# Fitting a minibinder to a Burkholderiales transcription regulator

The surface this binder covers is mostly helical and strongly polar. It belongs to a transcription regulator protein from Burkholderiales, possibly a single domain of it, and it mixes glutamines, asparagines and serines with positively charged arginines and lysines.

Target sequence: MSEFPVRTGRQLPELLQAYRKQSGLTQSEVARRLGVTQQNLSSLERNADKVSAERLIELLNILGVELVLRKIEAAPSDALASPSDTPQW

Starting minibinder, 92 residues: HMTPPERAERIKRLFRLAIKRLRKVDPEKAAEAERAMEEAGDSPDDLSEAYQNALIDYAKALMPELEDPKELGKLVEKIAAELEAELDALEQ

This is the structural model for those sequences.
Amino acid sequence: MSEFPVRTGRQLPELLQAYRKQSGLTQSEVARRLGVTQQNLSSLERNADKVSAERLIELLNILGVELVLRKIEAAPSDALASPSDTPQW
Amino acid sequence: HMTPPERAERIKRLFRLAIKRLRKVDPEKAAEAERAMEEAGDSPDDLSEAYQNALIDYAKALMPELEDPKELGKLVEKIAAELEAELDALEQ
């Protein structure tokens, strides 16, 4: 699975499950590495958009997924807009 | 303690108990759970994952306002323990 832009937290449960399955990991294996029960891991996966950022990063690391913060670029049709509209600070 | 076939069979029994509870509150989700159990076959890991999903669906039906994953997980753990006890009582 390549890079996948995440625009809303509701995308996370399906993506995390897909990454876990792609990595060949069971819920039990991930739960053990996190130090939680499988019930807790299942709940975290299903409600990943409600998980703390620290917890989400821990889970991503176990799945072999890197969190990258990337600025959203303006649409190409605005290419004629001058860079002078950019804040000077 | 348990062999993989024994574990799969026990999970199926627990899963059926969960489906019975789920059917009373959300028949559509119960039907989905039945299909998931069939698709998991005899794989203990696949059965266990499908069983957790059924427990979560049941827990959410009981407390739809509960969105905190930690609190949801505690409720699911409680339900799982209740089903374990129920199954143990039936096998005596």

The binder's third helix runs from the target's Arg20 and Lys21, past Gln38, to Arg46. Its fourth helix and the preceding loop cover target residues between Thr37 and Val51.

Nothing here is measured: every structure and outcome is a computer prediction. Each candidate makes one or two replacements in the baseline, the best binder so far.

## 1. Isoleucine 56 to tyrosine

The prediction for this replacement is strongly unfavorable. Ile56, on the third helix, rests against the target's Ser42 and Arg46, and with tyrosine the binder has no reliable placement. The aromatic ring is probably too bulky for the space, so isoleucine stays.

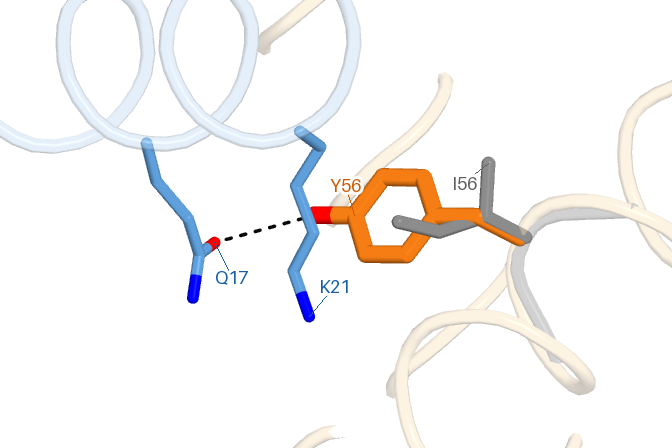
Isoleucine 56 (gray) to tyrosine (orange), with the old binder overlaid on the new pose and target Gln17 and Lys21 in blue. Here and below, any dashes link polar atoms that lie close in one sampled model; only those that persist from model to model count as bonds in the text.

## 2. Proline 69 to tryptophan, valine 76 to serine

Predicted binding drops with this pair. On the fourth helix, Pro69 nestles among the target's Leu44, Asn47, Lys50 and Val51, while Val76 touches target Gln39. The variant's position is uncertain. Crowding by tryptophan or lost packing with serine could be responsible, and neither is kept.

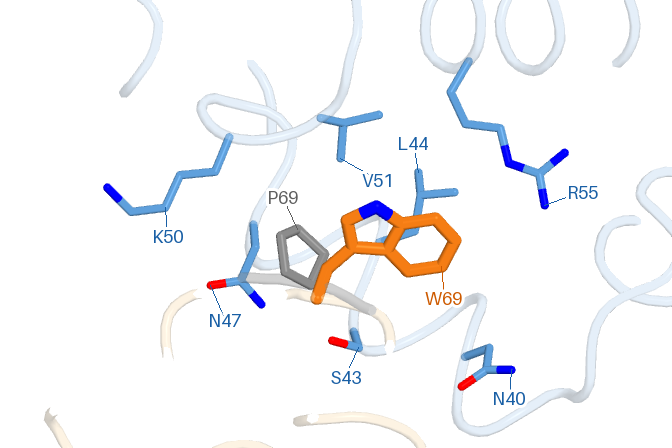
Proline 69 to tryptophan, with target residues including Leu44, Asn47, Lys50 and Val51.

## 3. Glutamate 49 to glutamine

One would expect this variant to bind far more weakly than the baseline. Glu49, on the third helix, forms salt bridges with the target's Arg20 and Lys21, hydrogen bonds to its Gln17 and lies against its Gln27.

Glutamine has a similar shape but no charge, and it yields no convincing complex. The salt bridges seem to outweigh any repulsion from the target's nearby Glu45. Glutamate remains.

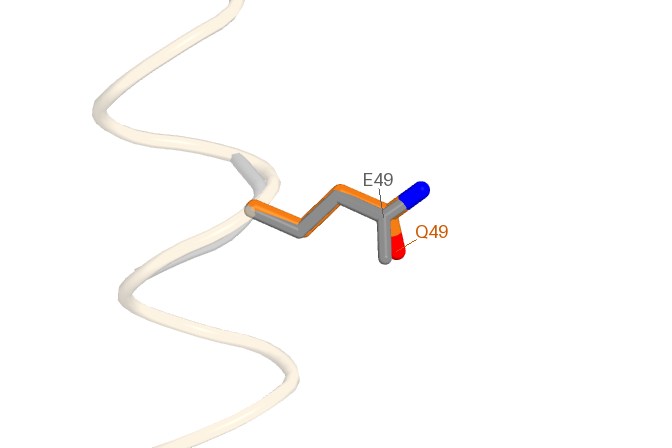
Glutamate 49 to glutamine, with the old binder overlaid on the new pose.

## 4. Glutamate 49 to leucine, leucine 72 to phenylalanine

The model suggests that this pair greatly loosens binding, and the baseline stands. Leucine cannot make Glu49's polar contacts, while phenylalanine adds bulk where Leu72, on the fourth helix, meets target Ser43. With no dependable pose, the new contacts are unknown, though the lost charge alone might be enough.

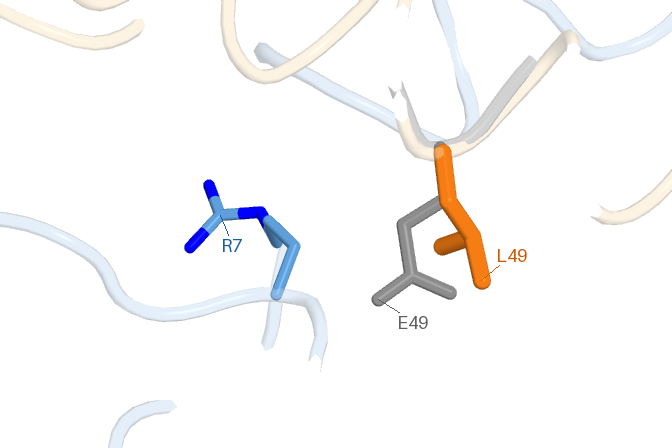
Glutamate 49 to leucine in overlay, with target Arg7.

## 5. Serine 48 to alanine

With alanine here, the binder is predicted to lose much of its affinity. Ser48, on the third helix, hydrogen bonds to target Gln38. Removing its hydroxyl leaves the docking uncertain, which suggests that this small polar contact helps position the helix. Serine is retained.

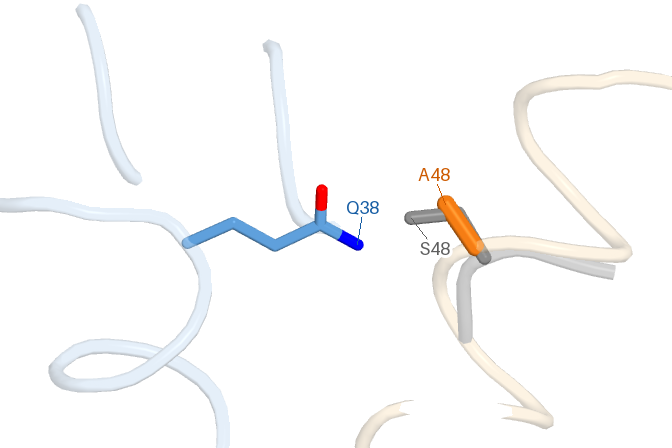
Serine 48 to alanine, with target Gln38.

## 6. Serine 48 and asparagine 53 to tyrosine

Computed binding strength shrinks sharply, and both replacements are dropped. In the baseline, Ser48 hydrogen bonds to target Gln38, and Asn53, on the same helix, to target Arg46. The variant has no trustworthy pose. Tyrosine carries its hydroxyl at the far end of a large ring, probably making it a poor substitute for a short polar side chain.

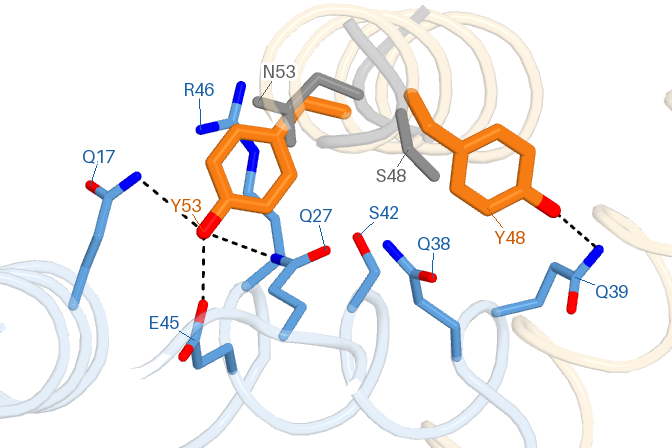
Serine 48 and asparagine 53 to tyrosine, with target residues including Gln38, Ser42 and Arg46.

## 7. Glutamate 77 to aspartate

This replacement is modeled as highly unfavorable. From the fourth helix, Glu77 hydrogen bonds to the target's Thr37 and Asn40 and presses against its Thr37 and Gln39. Aspartate keeps the charge but is one carbon shorter, and no clear binding mode emerges. Reach appears to matter, so glutamate stays.

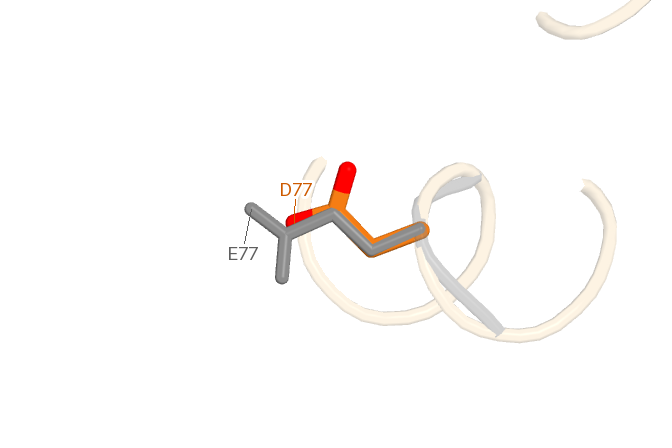
Glutamate 77 to aspartate, with the old binder overlaid on the new pose.

## 8. Valine 76 to methionine

Predicted binding rises greatly. Both side chains lean on target Gln39, but the longer, more flexible methionine may fit against it better.

Elsewhere, the backbone of binder Pro69 gains a hydrogen bond to target Ser43. Target Arg46 loses its hydrogen bond with binder Asn53 and now lies near the binder's like-charged Lys29, apparently at an affordable cost. Met76 joins the baseline.

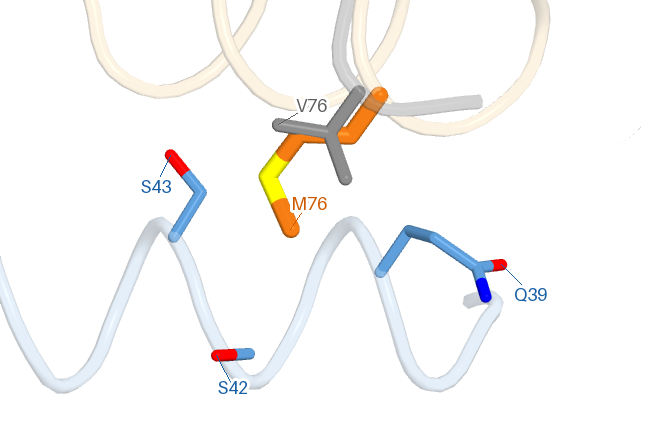
Valine 76 to methionine, with target Gln39, Ser42 and Ser43.

## 9. Isoleucine 56 to tyrosine, glutamate 67 to glycine

This variant is expected to bind much more weakly than the new baseline and is set aside. Ile56 contacts the target's Ser42 and Arg46, and Glu67, in the loop, lies against target Lys50. After the replacements, the model cannot place the binder reliably. Tyrosine alone has that effect in candidate 1, so glycine's share is unknown.

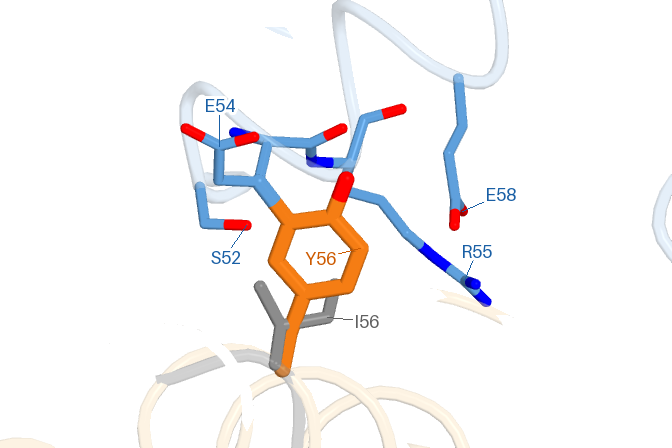
Isoleucine 56 to tyrosine in overlay, with target Ser52, Glu54, Arg55 and Glu58.

## 10. Glutamate 49 to lysine, leucine 55 to methionine

Modeling points to far looser binding, with no settled pose. Lysine puts a positive charge where Glu49 pairs with the target's Arg20 and Lys21, plausibly turning attraction into repulsion. Leu55, also on the third helix, only grazes target Gln39 and seems the less likely cause. Neither replacement carries forward.

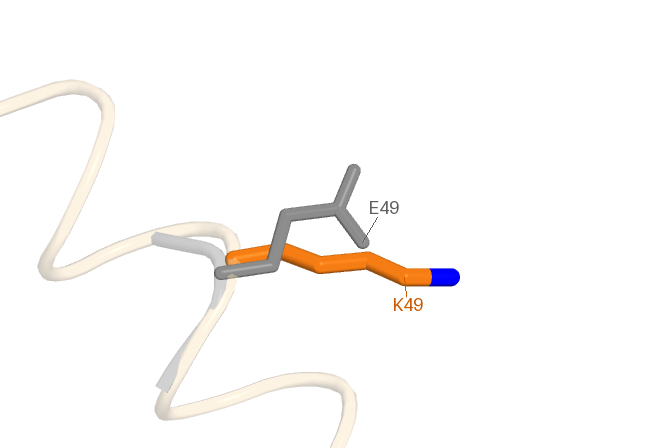
Glutamate 49 to lysine, with the old binder overlaid on the new pose.

## 11. Lysine 60 to alanine, proline 69 to leucine

After these replacements, the binder shows a predicted loss of affinity, so the baseline holds. Ala60, on the third helix, removes a positive charge near target Arg46 but makes no lasting contact itself.

Leu69 still touches the target's Asn47 and Lys50, but lacks proline's contacts with Leu44 and Val51 and its backbone hydrogen bond to Ser43. That poorer fit may explain the result, although neither replacement is tested alone.

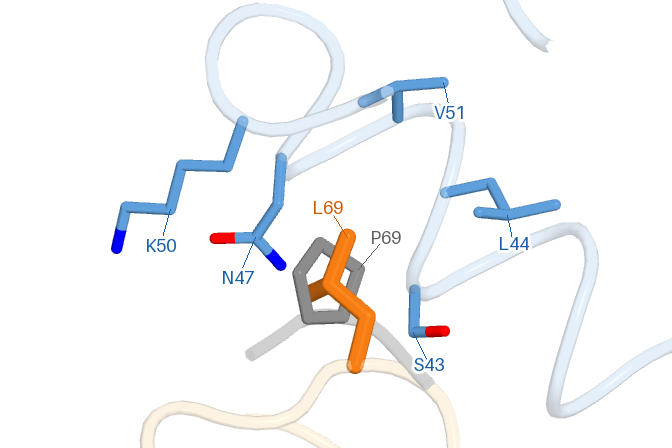
Proline 69 to leucine, with target Ser43, Leu44, Asn47, Lys50 and Val51.

## 12. Glutamine 52 to glutamate

Modeled binding strength falls steeply. Gln52, on the third helix, sits against the target's Gln38, Gln39 and Ser42, and hydrogen bonds to Gln39. Glutamate gives no credible complex, perhaps because it brings a charge into a neutral patch and cannot donate a side-chain hydrogen bond. Glutamine stays.

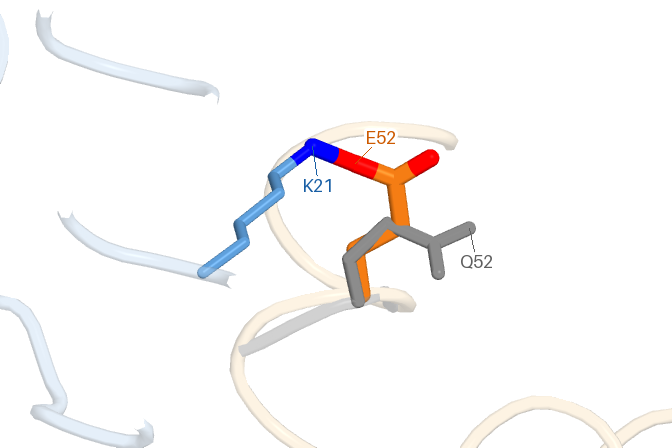
Glutamine 52 to glutamate in overlay, with target Lys21.

## 13. Glutamate 67 to aspartate, leucine 72 to isoleucine

The prediction for this pair is favorable. In the current baseline, Glu67 only rests against target Lys50, whereas Asp67 also forms a salt bridge, as glutamate does in the starting design. Ile72 touches target Ser43, just as leucine does.

The restored charge pair is a plausible cause, but isoleucine may contribute too. Both enter the baseline.

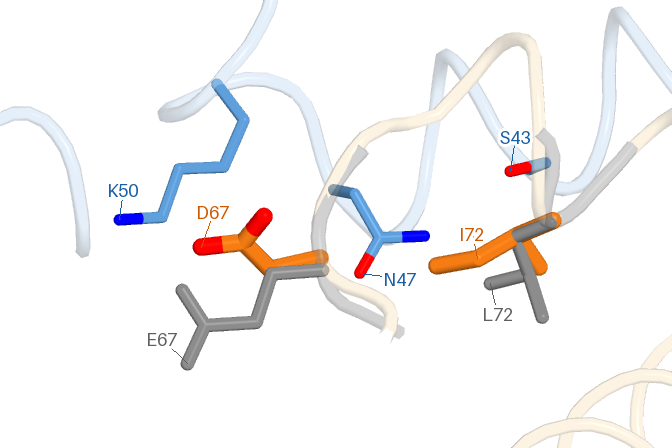
Glutamate 67 to aspartate and leucine 72 to isoleucine, with target Ser43, Asn47 and Lys50.

## 14. Glutamate 49 to asparagine

One would expect far weaker binding from this variant, whose placement is unreliable. Shorter and neutral, asparagine cannot reproduce Glu49's salt bridges to the target's Arg20 and Lys21. The missing negative charge is again the likely reason, and glutamate is kept.

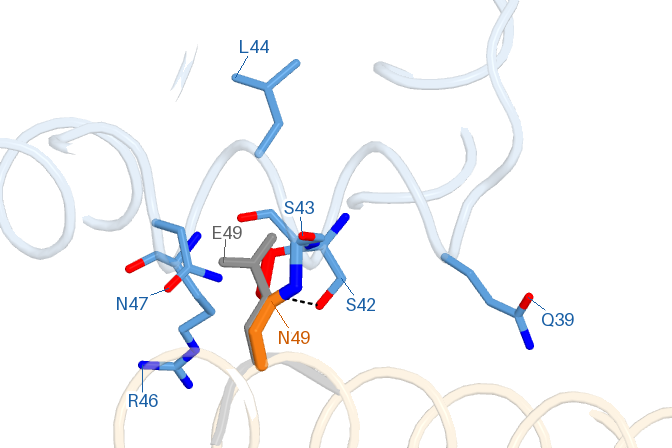
Glutamate 49 to asparagine in overlay, with target residues including Ser42, Ser43 and Arg46.

## 15. Glutamine 52 to asparagine, lysine 78 to alanine

This variant is expected to bind about as tightly as the baseline. Asn52 keeps the hydrogen bond to target Gln39 and the contact with target Ser42, while giving up packing against the target's Gln38 and Gln39. A neutral amide may matter more here than length.

Position 78, on the fourth helix, makes no consistent target contact as either residue. The baseline is unchanged.

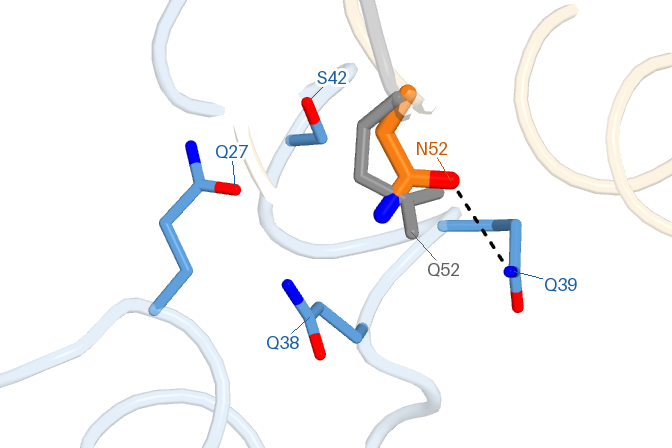
Glutamine 52 to asparagine, with target Gln27, Gln38, Gln39 and Ser42.

## 16. Isoleucine 56 to glycine

The modeled complex suggests that glycine tightens binding. It gives up isoleucine's packing against the target's Ser42 and Arg46 and merely brushes the arginine. However, binder Asn53 now settles against Arg46, and binder Lys29 no longer holds a like charge close to it.

Glycine usually costs a helix some stability, but here the extra room may let the arginine sit more comfortably, which also fits the result for bulky tyrosine. Gly56 joins the baseline.

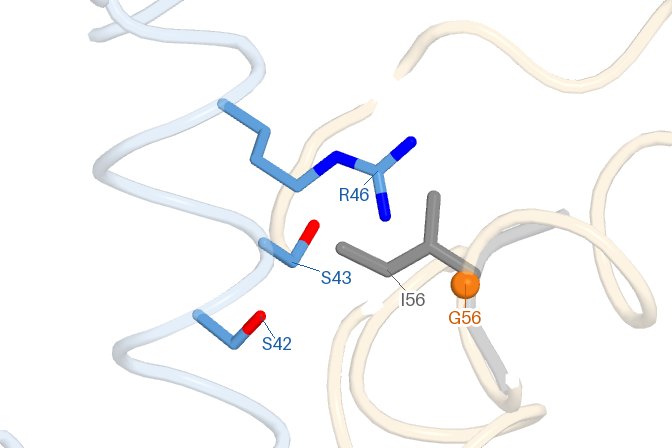
Isoleucine 56 to glycine, with target Ser42, Ser43 and Arg46.

## 17. Aspartate 45 to phenylalanine

With phenylalanine, the binder shows a computed loss of affinity. Either residue at this third-helix position touches target Thr26, so the local contacts do not explain it. Farther along, binder Asn53 loses its packing against target Arg46, and binder Lys60 its hydrogen bond to target Asn47, possibly because the helix shifts. Aspartate stays.

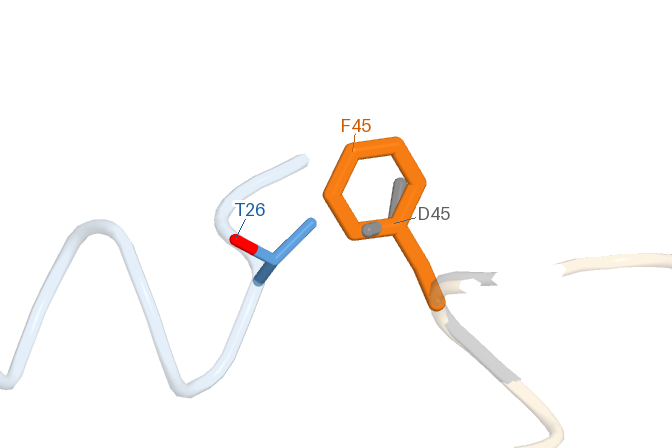
Aspartate 45 to phenylalanine, with target Thr26.

## What this target wants from a binder

The best design overall is candidate 16, which carries Gly56, Asp67, Ile72 and Met76. It is predicted to bind far better than the starting design, with a confidently modeled interface.

Final sequence: HMTPPERAERIKRLFRLAIKRLRKVDPEKAAEAERAMEEAGDSPDDLSEAYQNALGDYAKALMPELDDPKEIGKLMEKIAAELEAELDALEQ

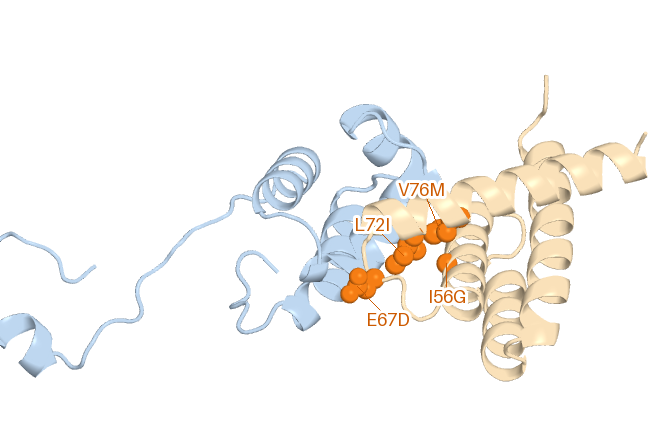
The final complex, with the target in pale blue, the binder in pale orange and the replaced side chains as orange spheres.

The predictions favor acidic binder residues opposite the target's positive charges: Glu49 facing Arg20 and Lys21, and Asp67 facing Lys50. Binder Asp57 also pairs with target Arg46, though no candidate tests it. The neutral patch around the target's Gln38 and Gln39 calls for a small hydroxyl at binder position 48, an uncharged amide at 52 and the full reach of glutamate at 77.

For shape, the models prefer methionine at binder position 76 against target Gln39, proline at 69 against the target's Leu44 and Val51, and glycine at 56 beside target Arg46. They argue against removing the binder's charge at 49, adding one at 52, losing the hydroxyl at 48, shortening 77, or placing aromatic rings at 45 or 56. Larger side chains at 69 also look unhelpful, though that evidence comes only from paired replacements.